# Designing an antibody Fv against a Bacteroidota DNA-binding protein

The target is a DNA-binding protein from Bacteroidota, or possibly one domain of it. Its site consists of loops and neighboring strands that mix charged and hydrophobic side chains.

Target sequence: MTKETYKATLKHDTGTVTLTVVSLSGKQGAIQQIKTAEGCPECAIADIVQIDKNTIQDEMKAKTIEEAKSLAKGKSLEKQYKAEAIYIIYCNRTKYFYIDTDSLIRLWEQLIGYYENGTYTAEKSQS

Starting antibody Fv: VH: QITLKESGPTLVKPTQTLTLTCTFSGFSSSSHRFQVSWIRQPPGKALEWLALIRYKRPPVNNPSLKSRLTVTKDTSKNQVVLTMTNMDPVDTATYYCARSDDHYGLKYWGQGTLVTVSS VL: DIQMTQSPSSLSTSVGDRVTITCRASQGIDFALAWYQQKPGKAPKLLIYETSALQSGVASRFSGSGSGTDFTFTISSLQPEDVATYFCQQDLGYPWTFGQGTKLEIK

Co-folded model of the target and the binder:
Amino acid sequence: MTKETYKATLKHDTGTVTLTVVSLSGKQGAIQQIKTAEGCPECAIADIVQIDKNTIQDEMKAKTIEEAKSLAKGKSLEKQYKAEAIYIIYCNRTKYFYIDTDSLIRLWEQLIGYYENGTYTAEKSQS
Amino acid sequence: QITLKESGPTLVKPTQTLTLTCTFSGFSSSSHRFQVSWIRQPPGKALEWLALIRYKRPPVNNPSLKSRLTVTKDTSKNQVVLTMTNMDPVDTATYYCARSDDHYGLKYWGQGTLVTVSS
Amino acid sequence: DIQMTQSPSSLSTSVGDRVTITCRASQGIDFALAWYQQKPGKAPKLLIYETSALQSGVASRFSGSGSGTDFTFTISSLQPEDVATYFCQQDLGYPWTFGQGTKLEIK
């Protein structure tokens, strides 16, 4: 799978909104994410352009929390993961965020939060 | 206070289906940190991990027993249920349910229940 | 499956002695190893997780070290209450697997 990052501009009655979206399912996947998250019809998406593309080995990790959240949200909306939680985990050894379907973490990791069907829940502090 | 307790029959005949229940308290099956494992130990032998059930993920079964095992949870009763088909005398063991805390390592164990498979 | 092999199978030693038990994984498991103590008729008790992290409430005479495939569990000064069987367990990959155990006795 290829991780693609899109910049989308949405038009509303009161102005425009710009979003950054990470998709594993190409442009159409990014559009579905926006429609679900914003509750808007596709025609409200005035512009959507790809701004980044990564190989399949980068599918499950991200450098920033924003990218990690977009990736996890997108994964949580995939048909095969509809009944699952997608966790965001920070690795102190690599300094990357990654996503996983398991909430157990190693000593050098921190659980940030998780997505279920596009809805985010932040992890409560463990100490 | 986290507790787990196994219950079910102590004697089963060969070919019958075993159903064991793990009743727990002090944590919720609706928590994203929910996970319960089943482990067994034949008398005087090594522990064998059987299955793991987690929050909103399909259970993971030990491949050596995959077609014989079913694990489910009952959120209304704070229970996890293990079903094992076609029991054989070699399945005689103490059966445990257990869970990790927020890190790996099985911290919390039930007392175990001995299941004897004999004709 | 990842096989876990413990050595020795049994061990008899004196109070105050240093006890060493080893565990070898059939493939690299990073630091994903736990040690358990089990007394007759009781459930296992977690002593050490992630190779060397001491579980809360566990005496400081217990320790663990290693990485990759070779792991060591140590009791620095054996006490009478340490008579038990000890198991290692890998939790890197499914199925999680245990060593066959080491029976520790005093005499």

All structures and outcomes here are computed predictions, and none is an experimental measurement. Numbering runs sequentially along each chain. Each step is compared with the template, the best design so far.

## Heavy-chain Arg33→Asn/Arg54→Ser/Lys56→Arg, light-chain Glu50→Ala

What follows from changing these four charged residues?

The variant ranks lower, so the starting design remains the template. Originally, heavy-chain Arg33, Arg54 and Lys56 form salt bridges with target Glu123, Asp102 and Glu116, respectively, and light-chain Glu50 pairs with target Arg106. Lost charge pairing is a plausible cause, but the variant has no reliable pose to inspect.

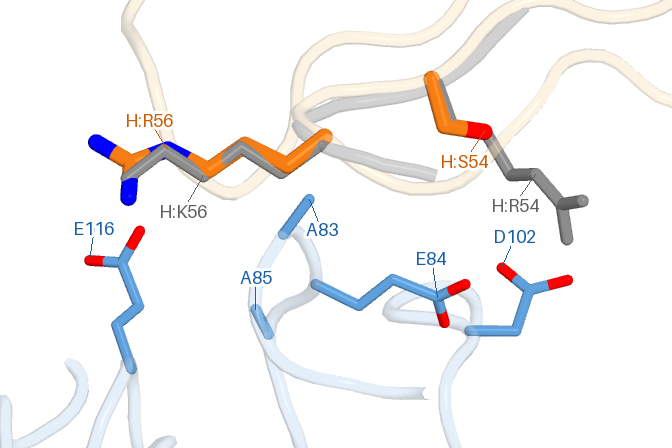
Heavy-chain Lys56→Arg/Arg54→Ser overlaid on the template's pose, with old side chains gray, new ones orange and target residues, including Asp102 and Glu116, blue. Only one of the repeated predictions is pictured each time, with dashes for its possible hydrogen bonds; the discussion ignores those that don't recur across predictions.

## Heavy-chain Asp102→Gln

How does a neutral amide fare in place of this CDR-H3 acid?

It is predicted to stabilize the complex and enters the template. The aspartate only grazes target Ile105 and Gln126, whereas the glutamine forms a backbone-to-backbone hydrogen bond with Ile105. Heavy-chain His103 also gains packing against target Arg106. Since the new bond joins main chains, the substitution probably helps the loop settle against the target.

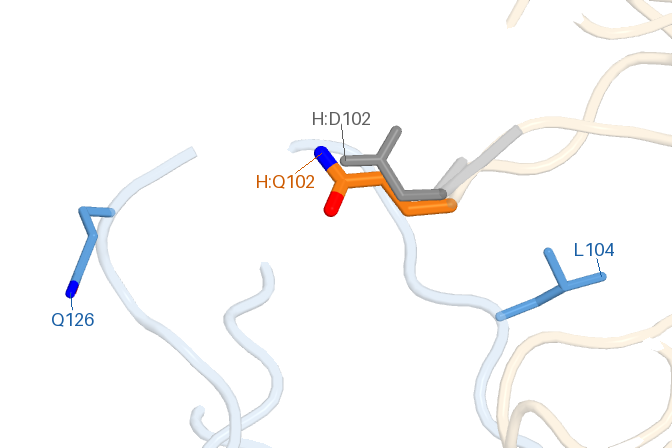
Heavy-chain Asp102→Gln beside target Leu104 and Gln126.

## Heavy-chain Lys56→Leu, light-chain Glu50→Trp

What happens when these charges give way to hydrophobic side chains?

The modelled interaction gets weaker, and the template stays. The leucine rests against target Ala83, Glu84, Ala85 and Glu116, and the tryptophan against target Arg106 and Trp108, but neither can keep its predecessor's salt bridge. The pose also shifts, and light-chain Asp30 loses its bridge to target Arg93. Packing apparently does not make up for these charge pairs.

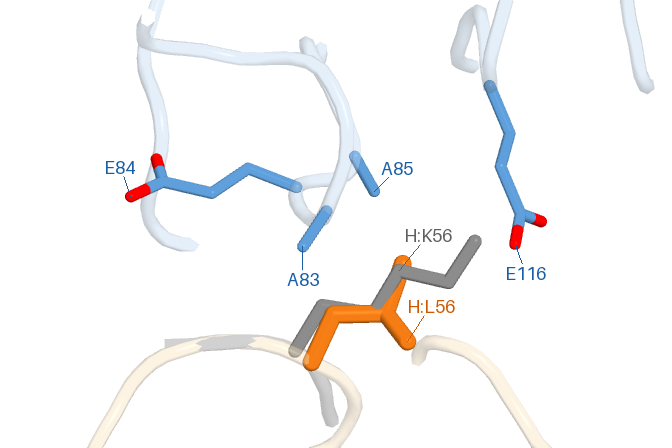
Heavy-chain Lys56→Leu near target Ala83 and Glu116, with the old binder overlaid on the new pose.

## Heavy-chain Arg33→Gln/Tyr55→Gln, light-chain Glu50→Ile/Asp91→Glu

How do two glutamines, an isoleucine and a longer acid compare with the template?

They rank far lower and are dropped. In the template, heavy-chain Arg33 pairs with target Glu123, heavy-chain Tyr55 hydrogen-bonds to target Glu116, and both light-chain acids hold target Arg106. No dependable pose emerges, so damage to this polar network is only an inference.

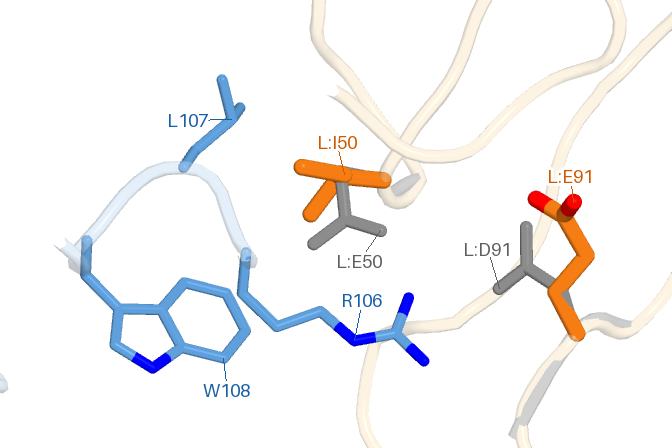
Light-chain Glu50→Ile/Asp91→Glu on the template's pose, near target Arg106, Leu107 and Trp108.

## Heavy-chain Lys56→His, light-chain Ala53→Tyr

What do rings at these positions do?

The pair is computed to be unfavorable and is not kept. The histidine hydrogen-bonds to target Glu116 and the backbone of target Ala83, while the tyrosine packs against target Leu107, which alanine scarcely reaches. However, the lysine's salt bridge to Glu116 disappears, which may outweigh the additions.

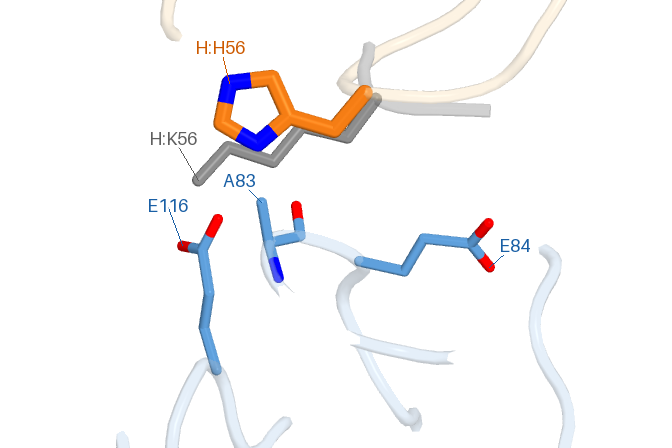
Heavy-chain Lys56→His with target Ala83, Glu84 and Glu116.

## Heavy-chain Asp101→Val, light-chain Glu50→Arg

What if one acid becomes hydrophobic and another basic?

The calculation strongly disfavors the combination, leaving the template unchanged. Heavy-chain Asp101 only brushes target Leu104, but light-chain Glu50 pairs with target Arg106. An arginine facing that arginine could be repelled, although the variant cannot be placed reliably and the valine may contribute too.

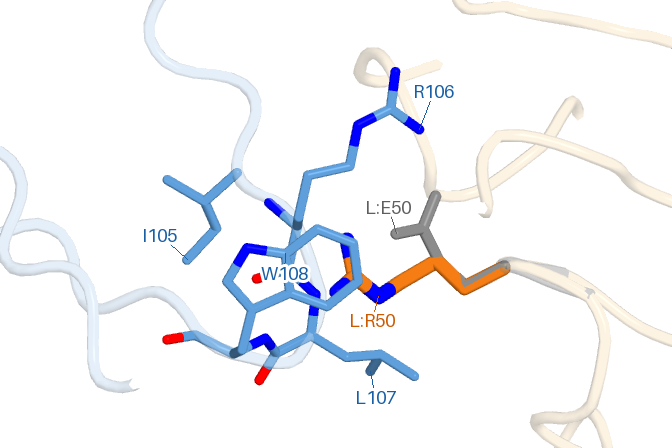
Light-chain Glu50→Arg on the template's pose, beside target Ile105 through Trp108.

## Heavy-chain Gln102→Asn/His103→Thr/Tyr104→Pro, light-chain Phe31→Glu

How do smaller CDR-H3 residues fare alongside a new CDR-L1 acid?

This set is predicted to destabilize the complex and is discarded. The asparagine lacks the backbone bond to target Ile105, and the threonine gives up most of the histidine's packing, though the proline still contacts target Leu104 through Arg106. Heavy-chain Tyr55 also loses its hold on target Glu116. The glutamate's new salt bridge to target Arg93 seems insufficient compensation.

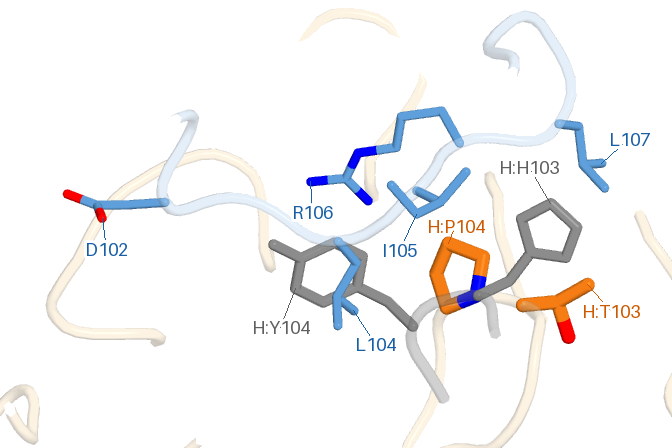
Heavy-chain His103→Thr/Tyr104→Pro with target Asp102 and Leu104 through Leu107.

## Heavy-chain Tyr104→Asp, light-chain Asp30→Gln/Ala32→Asp/Glu50→Asp

What comes of adding and rearranging acids?

The design ranks far lower, so the template holds. The replaced tyrosine covers target Leu104, Ile105 and Arg106, while light-chain Asp30 and Glu50 pair with target Arg93 and Arg106. Burying an aspartate against hydrophobic residues could be costly, but there is no trustworthy pose to confirm it.

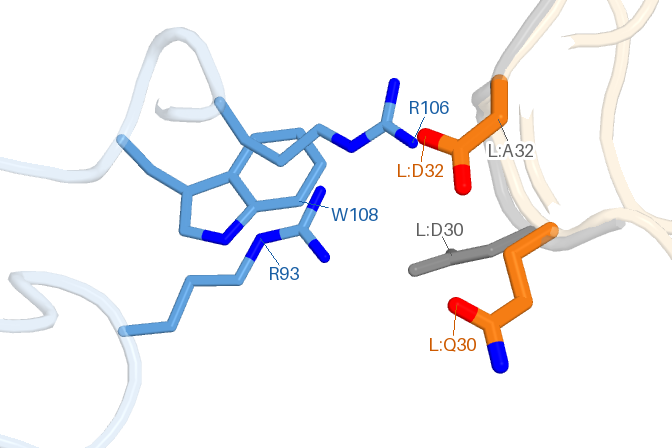
Light-chain Asp30→Gln/Ala32→Asp on the template's pose, near target Arg93, Arg106 and Trp108.

## Heavy-chain Arg57→Tyr/Gln102→Asn/Tyr104→Ser, light-chain Leu92→Tyr

What results from trimming CDR-H3 while adding tyrosines elsewhere?

The modelled interaction gets much weaker, and nothing carries forward. In the template, heavy-chain Arg57 engages target Glu84 and Thr101, while heavy-chain Gln102 and Tyr104 hold the loop around target Ile105. Serine may be too small to cover that loop, but the pose is uncertain and no substitution is isolated.

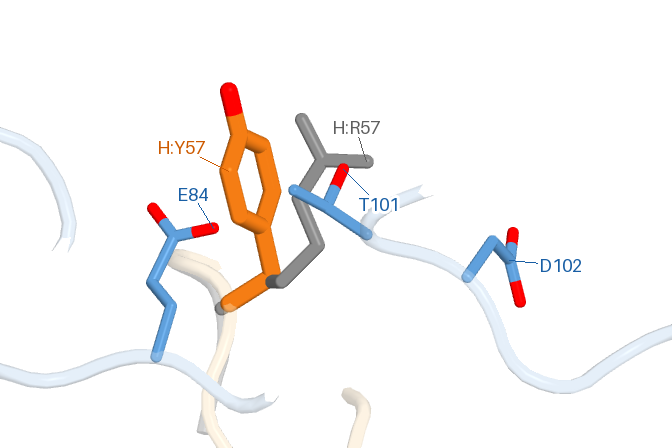
Heavy-chain Arg57→Tyr on the template's pose, near target Glu84, Thr101 and Asp102.

## Heavy-chain Arg57→Gly, light-chain Leu92→Tyr

How does the same light-chain tyrosine fare with a CDR-H2 glycine?

The pair is favored by the calculation, and both join the template. The arginine's salt bridge to target Glu84 and hydrogen bond to target Thr101 give way to a main-chain bond between the glycine and target Ala83. Heavy-chain Arg54 now bonds to Thr101, and heavy-chain Pro58 packs against Glu84.

Glycine's flexibility may allow a closer fit. The tyrosine, like the leucine, hardly meets target Arg106, but its contribution cannot be separated.

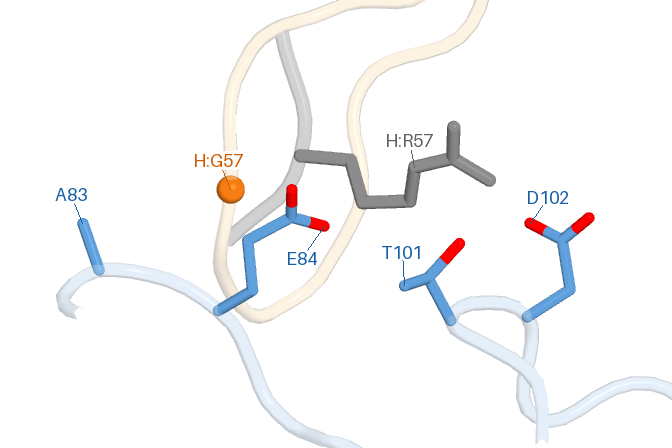
Heavy-chain Arg57→Gly with target Ala83, Glu84, Thr101 and Asp102.

## Heavy-chain Gln35→Tyr/Tyr104→Phe, light-chain Tyr49→His/Tyr94→Lys

What is the effect of adding one tyrosine and replacing three?

The variant ranks higher and becomes the template. Heavy-chain Tyr35 packs against target Leu104, which glutamine only skims, and hydrogen-bonds to target Asp102. Light-chain Lys94 turns a hydrogen bond with that aspartate into a salt bridge, while heavy-chain Arg54 loses its own bridge to it.

Heavy-chain Phe104 and light-chain His49 keep their predecessors' contacts. The gain thus plausibly arises around target Asp102 and Leu104, though no single substitution can claim it.

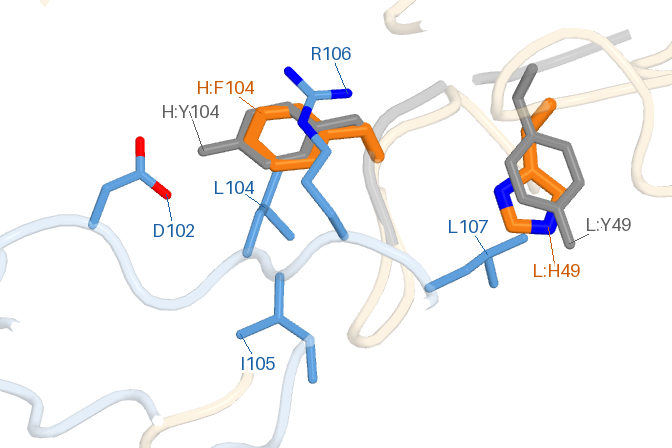
Heavy-chain Tyr104→Phe and light-chain Tyr49→His with target Asp102 and Leu104 through Leu107.

## Heavy-chain Phe104→Leu, light-chain Asp30→Phe/Glu50→Asp/Asp91→Asn

What happens when three light-chain acids change along with this CDR-H3 ring?

The result is computed to be unfavorable and is set aside. The leucine keeps the ring's packing partners, and light-chain Asp50 still pairs with target Arg106. However, light-chain Asn91 offers that arginine only hydrogen bonding, and light-chain Phe30 abandons target Arg93 without finding a steady partner. The lost salt bridges may explain the decline, together with contacts lost elsewhere.

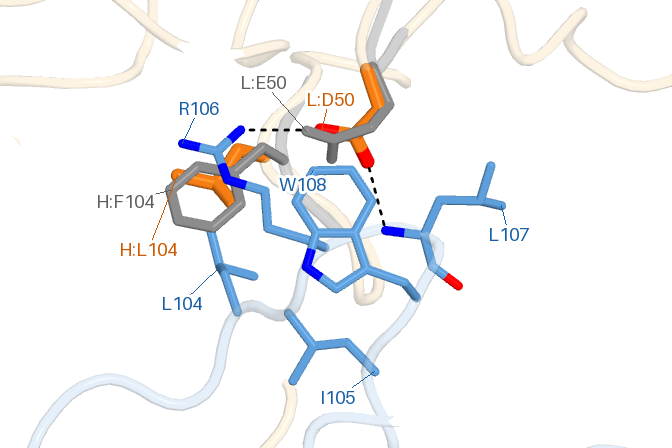
Light-chain Glu50→Asp and heavy-chain Phe104→Leu near target Leu104 through Trp108, with the old binder overlaid on the new pose.

## Heavy-chain Arg33→Ile/Tyr35→Glu/Arg54→His, light-chain Tyr92→Asp

How does a shift toward negative charge play out?

It is predicted to destabilize the complex greatly, and the template stands. The replaced heavy-chain residues engage target Glu123, Asp102 and the Thr101 backbone, respectively. Removing arginines and placing glutamate near target Asp102 probably suits this acidic surface poorly, though the variant's pose remains unresolved.

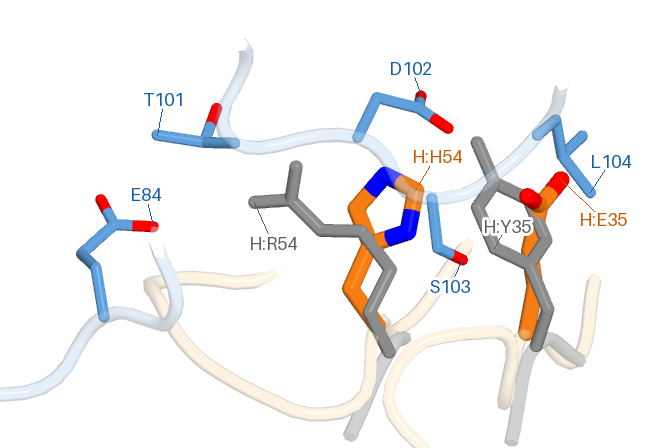
Heavy-chain Tyr35→Glu/Arg54→His on the template's pose, near target Glu84 and Thr101 through Leu104.

## Heavy-chain His32→Phe/Pro58→Lys

What do a nonpolar ring and a flexible base bring?

Together they rank lower, and neither is retained. The phenylalanine keeps the packing against target Tyr87 and Tyr114 and reaches target Leu111, but lacks the histidine's hydrogen bond to target Glu123. The lysine makes only glancing contact with target Glu84, where proline packs, and heavy-chain Tyr35 loses its bond to target Asp102. Lost polar contacts or a looser loop could be responsible.

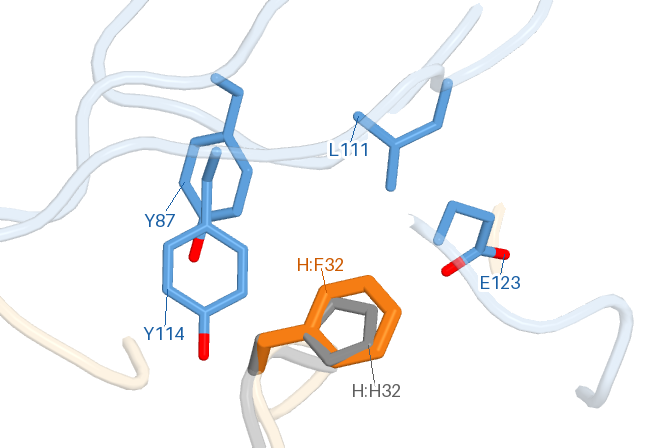
Heavy-chain His32→Phe among target Tyr87, Leu111, Tyr114 and Glu123.

## Heavy-chain Arg54→Asn

What if this arginine alone becomes a short amide?

The modelled interaction gets far weaker, so the arginine stays. In the template it hydrogen-bonds to the backbone of target Thr101, and the variant yields no reliable pose. That bond hardly explains so large an effect. The arginine's reach and its charge near target Glu84 and Asp102 may also matter.

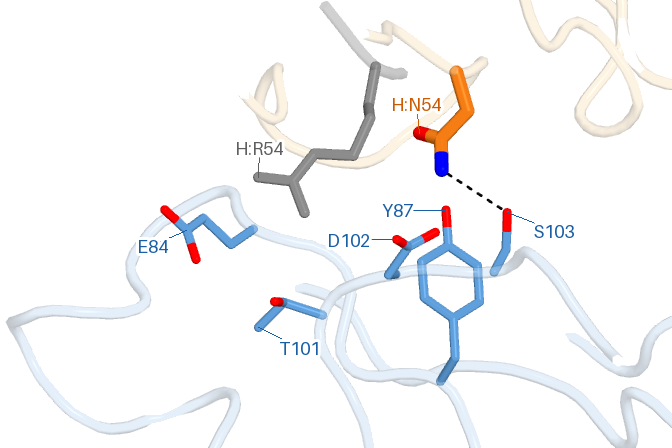
Heavy-chain Arg54→Asn with target Glu84, Tyr87 and Thr101 through Ser103.

## Heavy-chain Phe104→Tyr

What does restoring this ring's hydroxyl do?

The variant ranks about the same, and the template keeps phenylalanine. Either ring lies against target Leu104, Ile105 and Arg106. The hydroxyl appears dispensable, suggesting that the gain in the step that removes it comes from the accompanying substitutions.

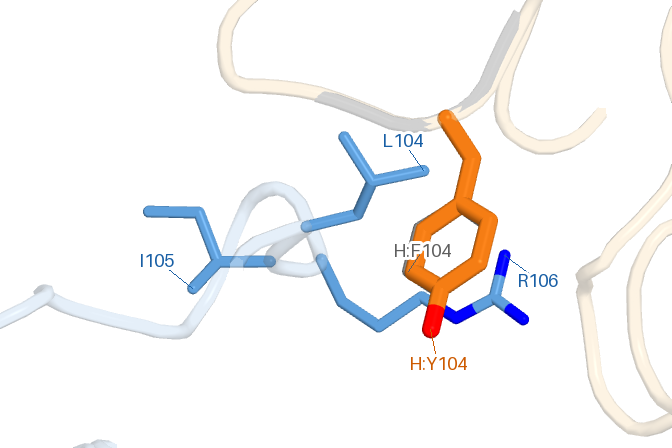
Heavy-chain Phe104→Tyr against target Leu104, Ile105 and Arg106.

## The resulting design

The best design carries heavy-chain Gln35→Tyr/Arg57→Gly/Asp102→Gln/Tyr104→Phe and light-chain Tyr49→His/Leu92→Tyr/Tyr94→Lys. It ranks far higher than the start, and its interface is predicted with confidence.

Final sequence: VH: QITLKESGPTLVKPTQTLTLTCTFSGFSSSSHRFYVSWIRQPPGKALEWLALIRYKGPPVNNPSLKSRLTVTKDTSKNQVVLTMTNMDPVDTATYYCARSDQHFGLKYWGQGTLVTVSS VL: DIQMTQSPSSLSTSVGDRVTITCRASQGIDFALAWYQQKPGKAPKLLIHETSALQSGVASRFSGSGSGTDFTFTISSLQPEDVATYFCQQDYGKPWTFGQGTKLEIK

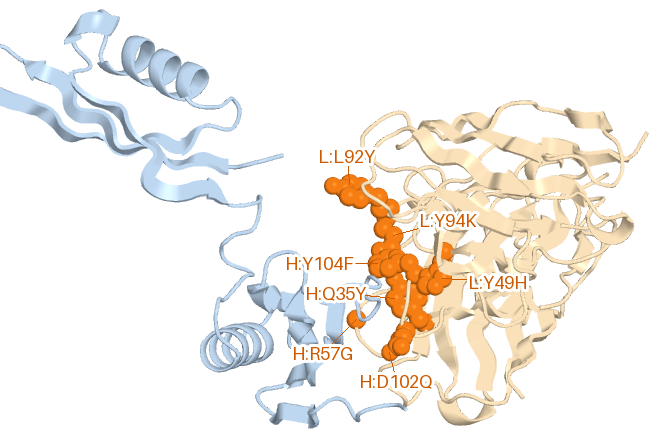
The whole final complex, with the target pale blue, the binder pale orange and side chains that differ from the start as orange spheres.

## What this target wants from a binder

Along target Leu104 through Trp108, the predictions favor ring packing and backbone pairing. Heavy-chain position 104 takes phenylalanine or tyrosine, heavy-chain His103 packs alongside, and heavy-chain Gln102 bonds to the target's main chain. Acids at light-chain 50 and 91 meet target Arg106, and another at light-chain 30 meets target Arg93.

Opposite the target's acids, the predictions favor positive charges and hydrogen-bond donors. Heavy-chain His32 and Arg33 face target Glu123, heavy-chain Tyr55 and Lys56 face target Glu116, and heavy-chain Tyr35 and light-chain Lys94 face target Asp102. Heavy-chain Arg54 is strongly preferred over asparagine, while heavy-chain position 57 accommodates a glycine that trades a salt bridge for backbone contact.

The calculation disfavors designs that exchange charge pairs for hydrophobic bulk, bring like charges together, or remove the aromatic ring at heavy-chain 104. Every variant replacing light-chain Glu50 or heavy-chain Lys56 also ranks lower. These warnings come from combined substitutions, so the cost of each one alone remains uncertain.